Researcher: A phenylalanine on one of the target's strands is surrounded by side chains from all three CDR loops of a nanobody. The target is an ssDNA-binding transcriptional regulator from Neocallimastigaceae, possibly one domain of it.

Target sequence: MENKGKVGKVESNEDGSYTIQLDNKRRVQVSNFKNMTFVDIREFYKNSNNEYRPSKKGISLTMDAWKQLKESIVEIDHCIEELKTKN

Starting nanobody: QVQLVESGGGLVQAGDSLRLSCAASGRDDNYLLDGWFRQALGKEREFVAVIAREGDSTYYTDSVKGRFTISRDNAKNTVYLQMNSLKPEDTAVYYCARTSIVVGDYFRDPEFYDYWGQGTQVTVSS

Predicted structure:
């Protein structure tokens, strides 16, 4: 239940990156390394100091990988529908 | 598994230059960044420099900007750290490392690097 009102909202971070919360655990982070942009999708956790930190469970996507994923969304949706019709 | 091996360390005088090499071997993975870290006696491992696998993008800790240059030779699968105008405070064991994680500025945090060399000692006398 926590953070349900924030799901899908773009939040700006102090380092200039952006966060989109997917659920109470998982976030998309869009950040730059110099002139390169990365889309990172991973679990975050709250440490003992009440600070959110990235976990090692996730993936960092280059812009090329992100573009291919974005271009594949319709096909992914078709695969999802095919699995529903099998059971 | 990738194996990383540093070389090129040694004892030099303040103002001298050294070039460190980090040769990579073994199974190629989809890493994104190569980094150099250093650890002075009694201190924690600290970030020095990083270079992206793709392109020429680099980042340096403030204390080495203008003096150190990170570079890569893809044909040799080797990353270099050219260290000019060395100072006694540059004395440390230098480690190369690799990561597939790029999240904000966590490329400065050694916790987010999965592959490490064994280190090469650099000693700069005054």
């Amino acid at each position: 239940m926590e953070n349900k009102g924030k799901v899908g909202k773009v939040e700006s971070n102090e380092d200039g990156s952006y966060t989109i919360q997917l659920d109470n655990k998982r976030r998309v982070q869009v950040s730059n390394f110099k002139n390169m942009t990365f889309v990172d999708i991973r679990e975050f956790y709250k440490n003992s100091n009440n600070e959110y930190r990235p976990s090692k469970k996730g993936i960092s996507l280059t812009m090329d990988a992100w573009k291919q994923l974005k271009e594949s969304i319709v096909e992914i949706d078709h695969c999802i529908e095919e699995l529903k019709t099998k059971n | 598994q990738v194996q990383l091996v540093e070389s090129g360390g040694g004892l030099v005088q303040a103002g001298d230059s050294l070039r460190l090499s980090c040769a990579a071997s073994g199974r190629d993975d989809n890493y994104l960044l190569d980094g150099w870290f250093r650890q002075a006696l009694g201190k924690e491992r600290e970030f020095v420099a990083v270079i992206a696998r793709e392109g020429d993008s680099t980042y340096y800790t403030d204390s080495v900007k203008g003096r150190f240059t990170i570079s890569r030779d893809n044909a040799k699968n080797t990353v270099y750290l050219q260290m000019n105008s060395l100072k006694p405070e540059d004395t440390a064991v230098y480690y190369c490392a690799r990561t597939s994680i790029v999240v904000g500025d966590y490329f400065r945090d050694p916790e987010f690097y999965d592959y490490w060399g064994q280190g090469t000692q650099v000693t700069v006398s005054s």

Modeller: That is target F33, numbering sequentially along each chain rather than by an antibody scheme. Every structure and binding outcome here is computed, not measured.

Researcher: Binder Y59, in CDR2, rests against target F33 and K34. Is predicted binding worse or better with Y59→W?

Modeller: Neither; it is about unchanged. Tryptophan covers the same residues, so the larger ring seems to add little. The starting design remains the incumbent, the best so far, on which the next variant is built.

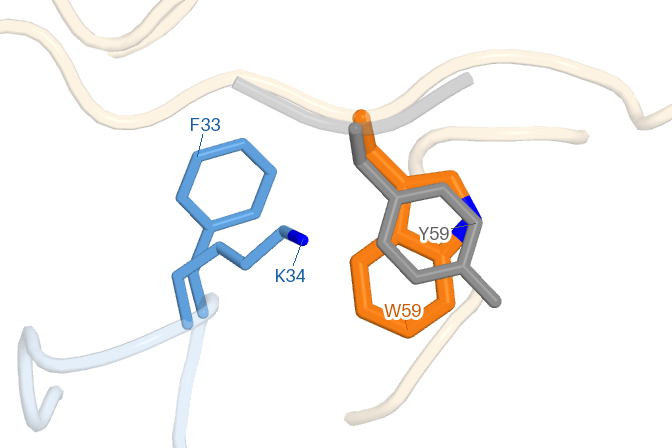
Y59→W beside target F33 and K34, with the old side chain gray, the new one orange and target residues blue. Each close-up shows one of several predicted models, with close polar atoms joined by dashes; a bond that most other predictions lack is treated as absent in the text.

Researcher: Binder T58 only grazes target F33 and K34. Does T58→S represent a predicted improvement?

Modeller: Yes, and it becomes the incumbent. Serine is just as peripheral, but neighbouring binder Y59 gains a hydrogen bond to the backbone of target K34. Removing the methyl group may let that neighbour settle.

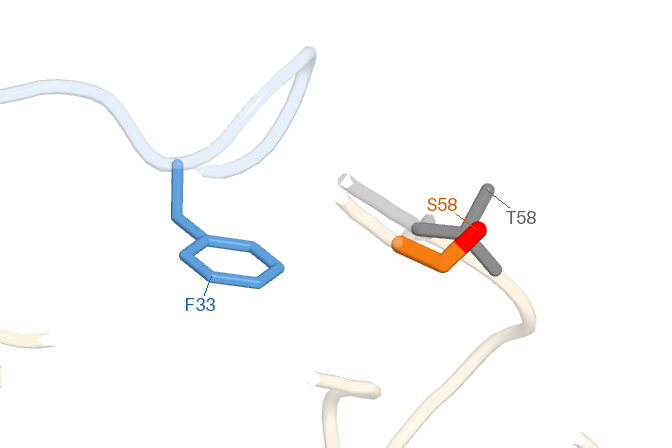
T58→S beside target F33.

Researcher: In CDR3, V102 contacts target F38 and makes a backbone hydrogen bond to target S60, while Y106 and F112 lie against target P54. Identify the impact of V102→R/Y106→H/F112→W on modelled binding strength.

Modeller: It decreases sharply, and the incumbent stays. The variant cannot be placed reliably on the target, so no contacts explain the loss or single out a substitution.

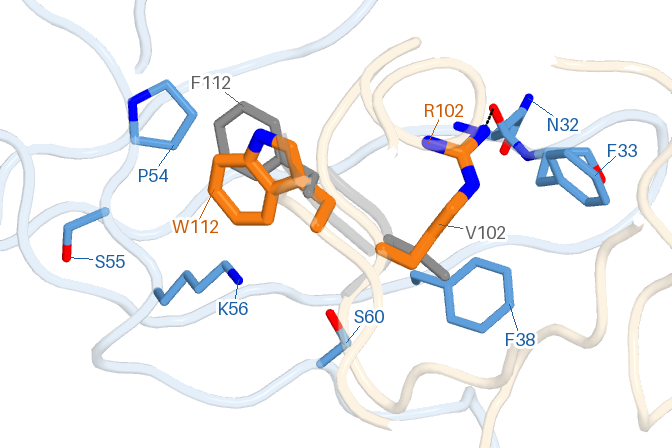
V102→R and F112→W, with target F33, F38, P54 and S60.

Researcher: Binder L33 and V50 both touch target F33, and binder V102 meets target F38. With L33→Y/V50→Q/V102→L, is the binder expected to become less sticky?

Modeller: Yes, much less, so the variant is dropped. Again no dependable pose emerges. All three side chains grow, which might crowd the target's aromatic patch, but that is conjecture.

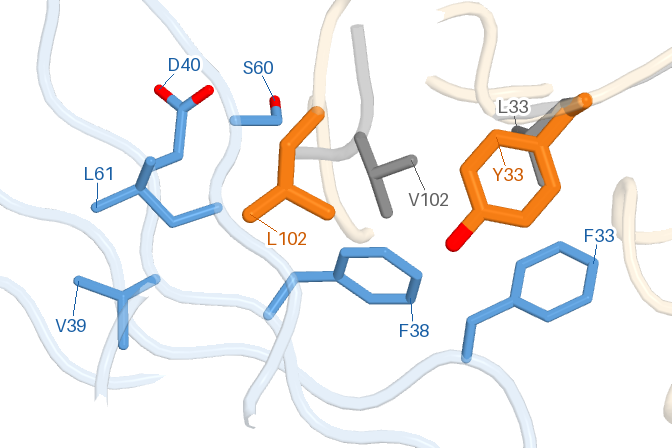
V102→L and L33→Y laid onto the earlier design's pose, with target F33, F38 and S60.

Researcher: Binder L32 touches target F38, binder Y59 holds target F33 and K34, and binder I101 lies along target R42 and K56. Is predicted binding worse or better with L32→K/Y59→F/I101→D?

Modeller: Far worse; none is kept. Lysine retains target F38 and reaches T62, while phenylalanine loses the hydrogen bond to target K34. Aspartate forms a salt bridge with target R42 but sits near target D40. That repulsion and the missing hydroxyl may both contribute.

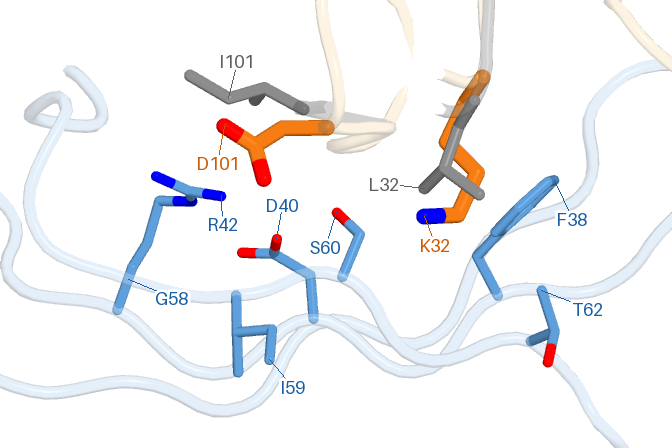
I101→D and L32→K, with target F38, D40, R42 and T62.

Researcher: D56, in CDR2, makes no lasting contact with the target. Does D56→G improve predicted binding?

Modeller: No, it is neither better nor worse, and the incumbent stands. Glycine makes no lasting contact either, which probably explains the indifference.

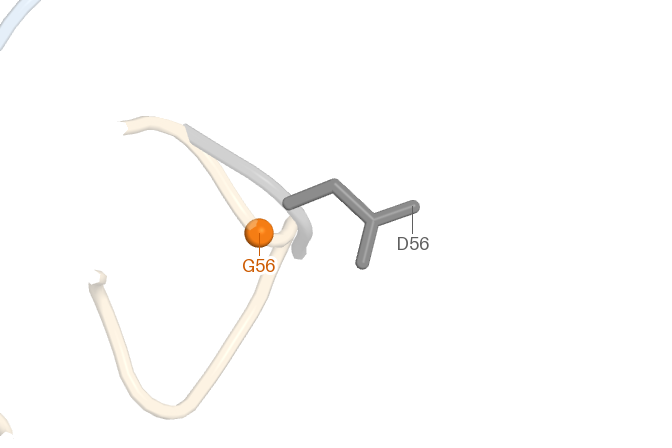
D56→G, with no target residue close enough to be drawn.

Researcher: Binder S57 touches target F33 and K34 and hydrogen-bonds to N35. Binder V103 sits among target Q29, D40 and P54, and binder D105 is near target D15. How does S57→G/V103→I/D105→Y affect computed binding strength?

Modeller: It increases, making this the incumbent. Glycine gives up the hydrogen bond, isoleucine adds contact with target R42, and tyrosine rests against target D15. Relief of acid-to-acid repulsion and fuller packing are plausible reasons, though their effects cannot be separated.

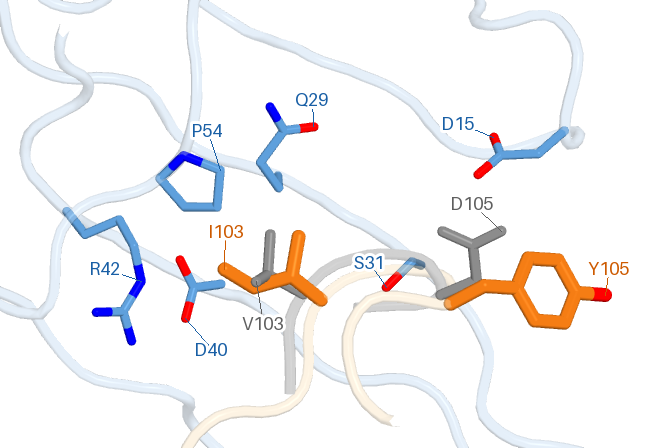
V103→I and D105→Y, with target D15, Q29, D40, R42 and P54.

Researcher: Binder E54 skims target M36, binder G104 makes a backbone hydrogen bond to target S31, and binder F112 contacts target P54. With E54→I/G104→R/F112→L, is the binder predicted to become less sticky?

Modeller: No, stickier, and all three are carried forward. Arginine keeps the backbone bond, forms a salt bridge with target D15, and lies along target N13 and S17, hydrogen-bonding to the latter. Isoleucine settles against target M36, while leucine makes only light contact. Pairing with the target's acid looks useful, but the gain belongs to the set.

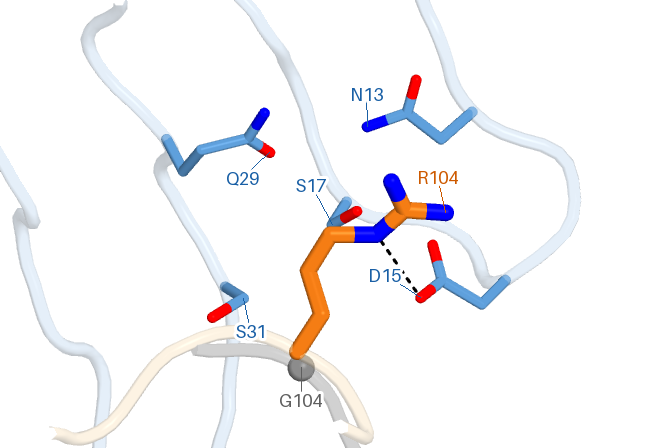
G104→R, with target N13, D15, S17 and S31.

Researcher: Binder G55 brushes target M36, binder Y59 bonds to the target K34 backbone, and binder Y106 touches target P54. Is modelled binding worse or better with G55→L/Y59→H/Y106→I?

Modeller: Much worse, so the incumbent holds. Leucine engages target M36 and isoleucine keeps target P54, but histidine loses the hydrogen bond and scarcely reaches target F33 and K34. Binder R104 also leaves target S17. The loosened ring at binder position 59 is one possible cause.

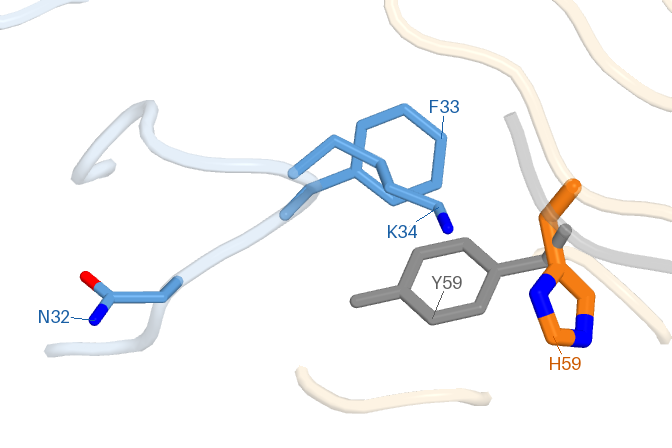
Y59→H, with target N32, F33 and K34.

Researcher: Binder L112 lightly touches target P54, S55 and K56. Does L112→T represent a predicted improvement?

Modeller: No, a regression, so leucine stays. Threonine grazes only target K56, and binder I101 loses that residue, although other CDR3 contacts appear. A larger hydrophobic side chain may help support the loop.

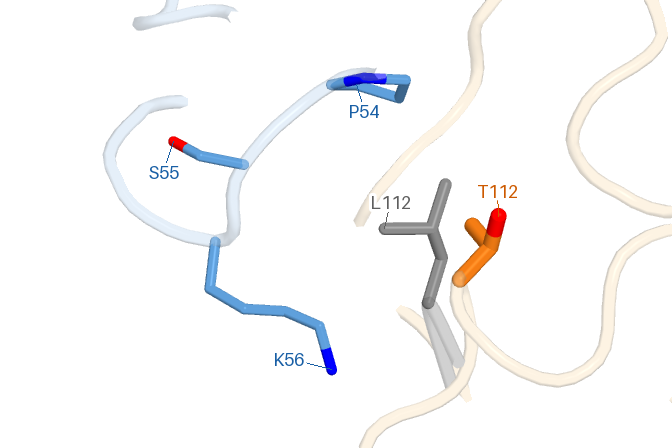
L112→T, with target P54, S55 and K56.

Researcher: Binder I54 leans on target M36. Identify the impact of I54→M on predicted binding strength.

Modeller: It is essentially unaffected, and isoleucine stays. Methionine hardly reaches target M36, suggesting that this contact contributes little.

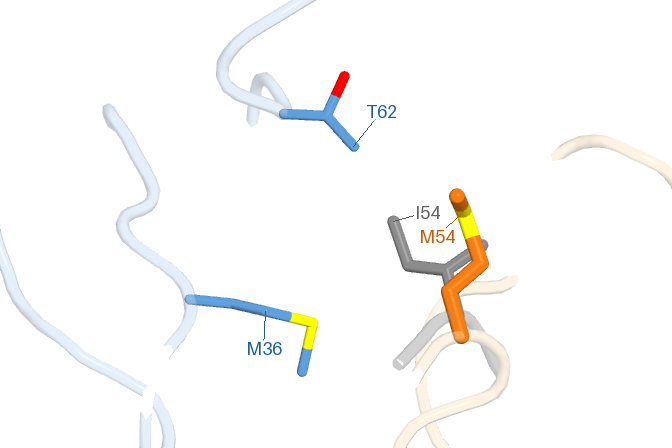
I54→M, with target M36 and T62.

Researcher: Binder G57 just brushes target F33 and K34. With G57→A, is the binder expected to become less sticky?

Modeller: No, about equally sticky, and glycine remains. Alanine sits more snugly against both, while binder I54 loses target M36. The changes may offset each other, or both be minor.

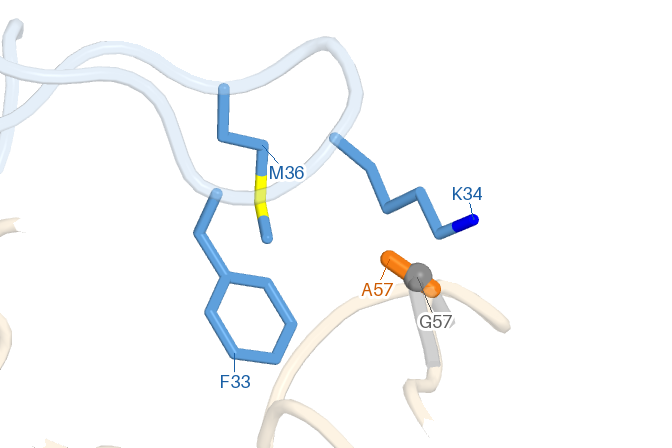
G57→A, with target F33, K34 and M36.

Researcher: Binder I54 meets target M36, binder I103 nestles among target Q29, D40, F44 and P54, and binder Y105 grazes target D15. Is computed binding worse or better with I54→M/I103→A/Y105→K?

Modeller: Far worse, and the variant is discarded. Methionine and alanine make only faint contacts, lysine gains a backbone hydrogen bond to target D15, and binder V102 loses its hold on target F33 and S60. Since I54→M alone is neutral, suspicion falls on the other two, with alanine plausibly leaving a gap.

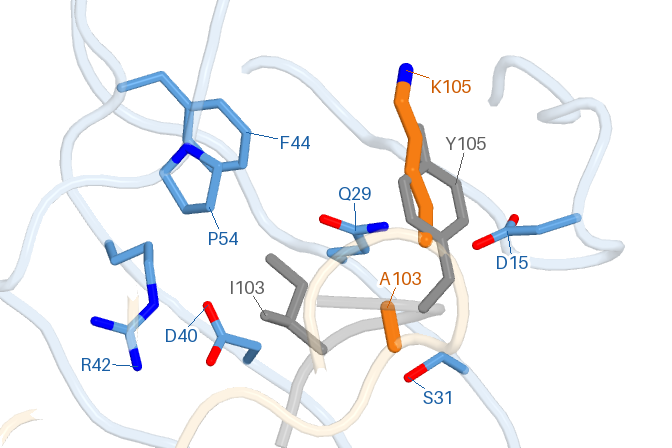
I103→A and Y105→K, with target D15, Q29, D40, F44 and P54.

Researcher: Binder I101 contacts target R42 and K56. Does I101→Q improve predicted binding?

Modeller: No, it is a regression, and isoleucine stays. Glutamine keeps both contacts and hydrogen-bonds to target R42, but binder D114 loses its salt bridge with target K56, and binder I103 loses target F44. The new bond apparently fails to repay the disturbance nearby.

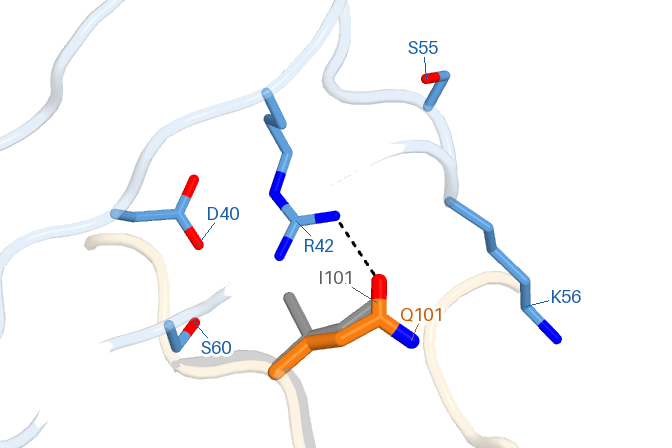
I101→Q, with target D40, R42 and K56.

Researcher: L33, in CDR1, sits against target F33. What does L33→Y alone do to modelled binding strength?

Modeller: It decreases greatly, so leucine is retained. Tyrosine still touches target F33, but binder V102 no longer does, and binder Y59 loses its bond to target K34. The bulkier ring probably disrupts the cluster, and may also have hurt the earlier variant containing it.

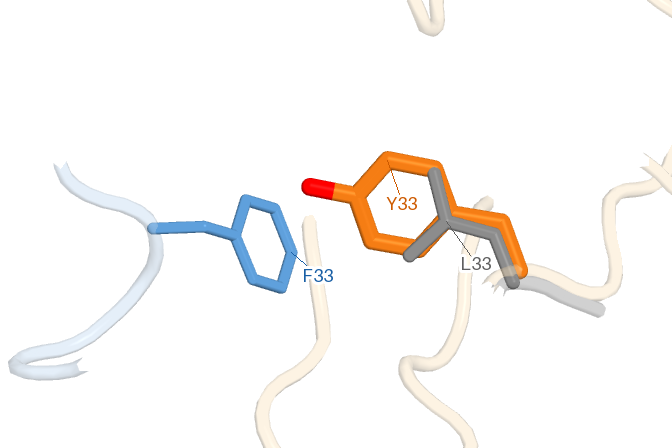
L33→Y beside target F33.

Researcher: Next door, binder L32 contacts target F38. With L32→Y, is the binder predicted to become less sticky?

Modeller: No, about equally sticky, and the incumbent is unchanged. Tyrosine keeps target F38 and extends to S60 and T62, while binder D114 loses its salt bridge. This position seems to have room for a ring without profiting from it.

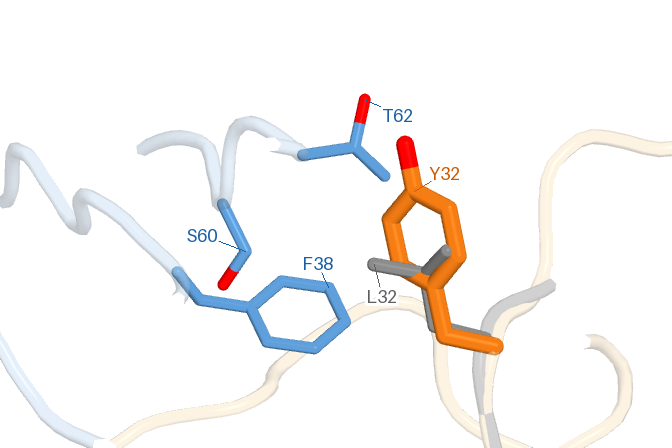
L32→Y, with target F38, S60 and T62.

Researcher: Binder I101 touches target R42 and K56, binder Y105 skims target D15, and binder F107 meets target F33. Is predicted binding worse or better with I101→V/Y105→W/F107→E?

Modeller: Worse; none is adopted. Valine loses target K56, tryptophan lies against target D15 and hydrogen-bonds to it, and glutamate still touches target F33. Placing a charge in that hydrophobic cluster could be costly, though the shorter valine may matter too.

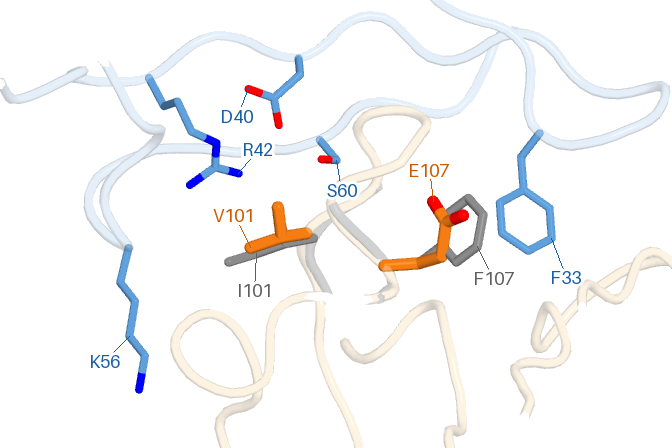
I101→V and F107→E, with target F33, R42 and K56.

Researcher: Binder S58 grazes target F33 and K34, binder I103 contacts target Q29, D40, F44 and P54, and binder R104 engages target N13, D15, S17 and S31. Does S58→T/I103→V/R104→G represent a predicted improvement?

Modeller: No, restoring these starting residues is a regression. Glycine keeps only the backbone bond to target S31, valine trades target F44 and P54 for R42, and binder Y59 loses its hydrogen bond. This supports the incumbent's three residues as a group.

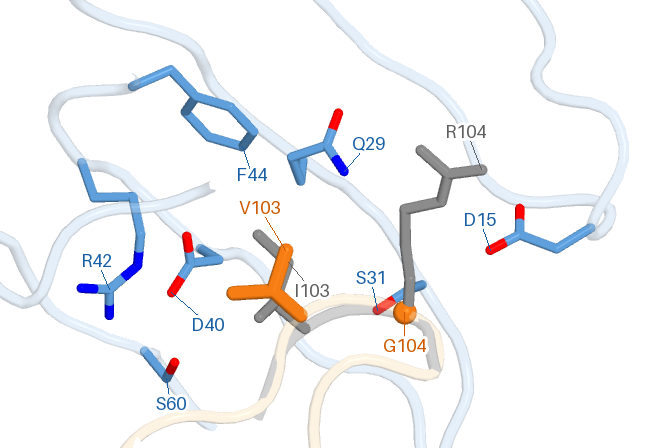
I103→V and R104→G, with target D15, Q29, S31, D40 and F44.

Researcher: Which design is best overall?

Modeller: The incumbent carrying E54→I/S57→G/T58→S/V103→I/G104→R/D105→Y/F112→L. It is predicted to bind far better than the start, with a confidently modelled interface.

Final sequence: QVQLVESGGGLVQAGDSLRLSCAASGRDDNYLLDGWFRQALGKEREFVAVIARIGDGSYYTDSVKGRFTISRDNAKNTVYLQMNSLKPEDTAVYYCARTSIVIRYYFRDPELYDYWGQGTQVTVSS

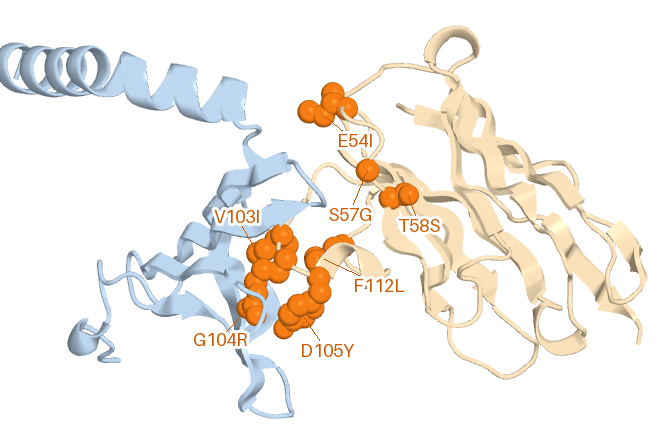
The final complex, with the target pale blue, the binder pale orange and side chains that differ from the start as orange spheres.

Researcher: What does this target want from a binder?

Modeller: The predictions favor a close hydrophobic fit around target F33, supplied by binder L33, V50, A52, Y59, V102 and F107. Serine at binder position 58 appears to help Y59 bond to the target backbone.

In CDR3, they favor isoleucines at 101 and 103, arginine at 104 facing target D15, tyrosine over an acid at 105, and leucine over threonine at 112, though the evidence for 103 to 105 comes from combined substitutions. The loop also makes backbone hydrogen bonds to target S31, K56 and S60, while binder D109 and D114 pair with target R53 and K56.

Binder positions 32, 54, 56 and 57 tolerate some change. The predictions disfavor tyrosine at binder position 33 and glutamine at 101 and, less certainly, acids at 101 or 107, alanine at 103, larger residues at 102, and phenylalanine or histidine at 59.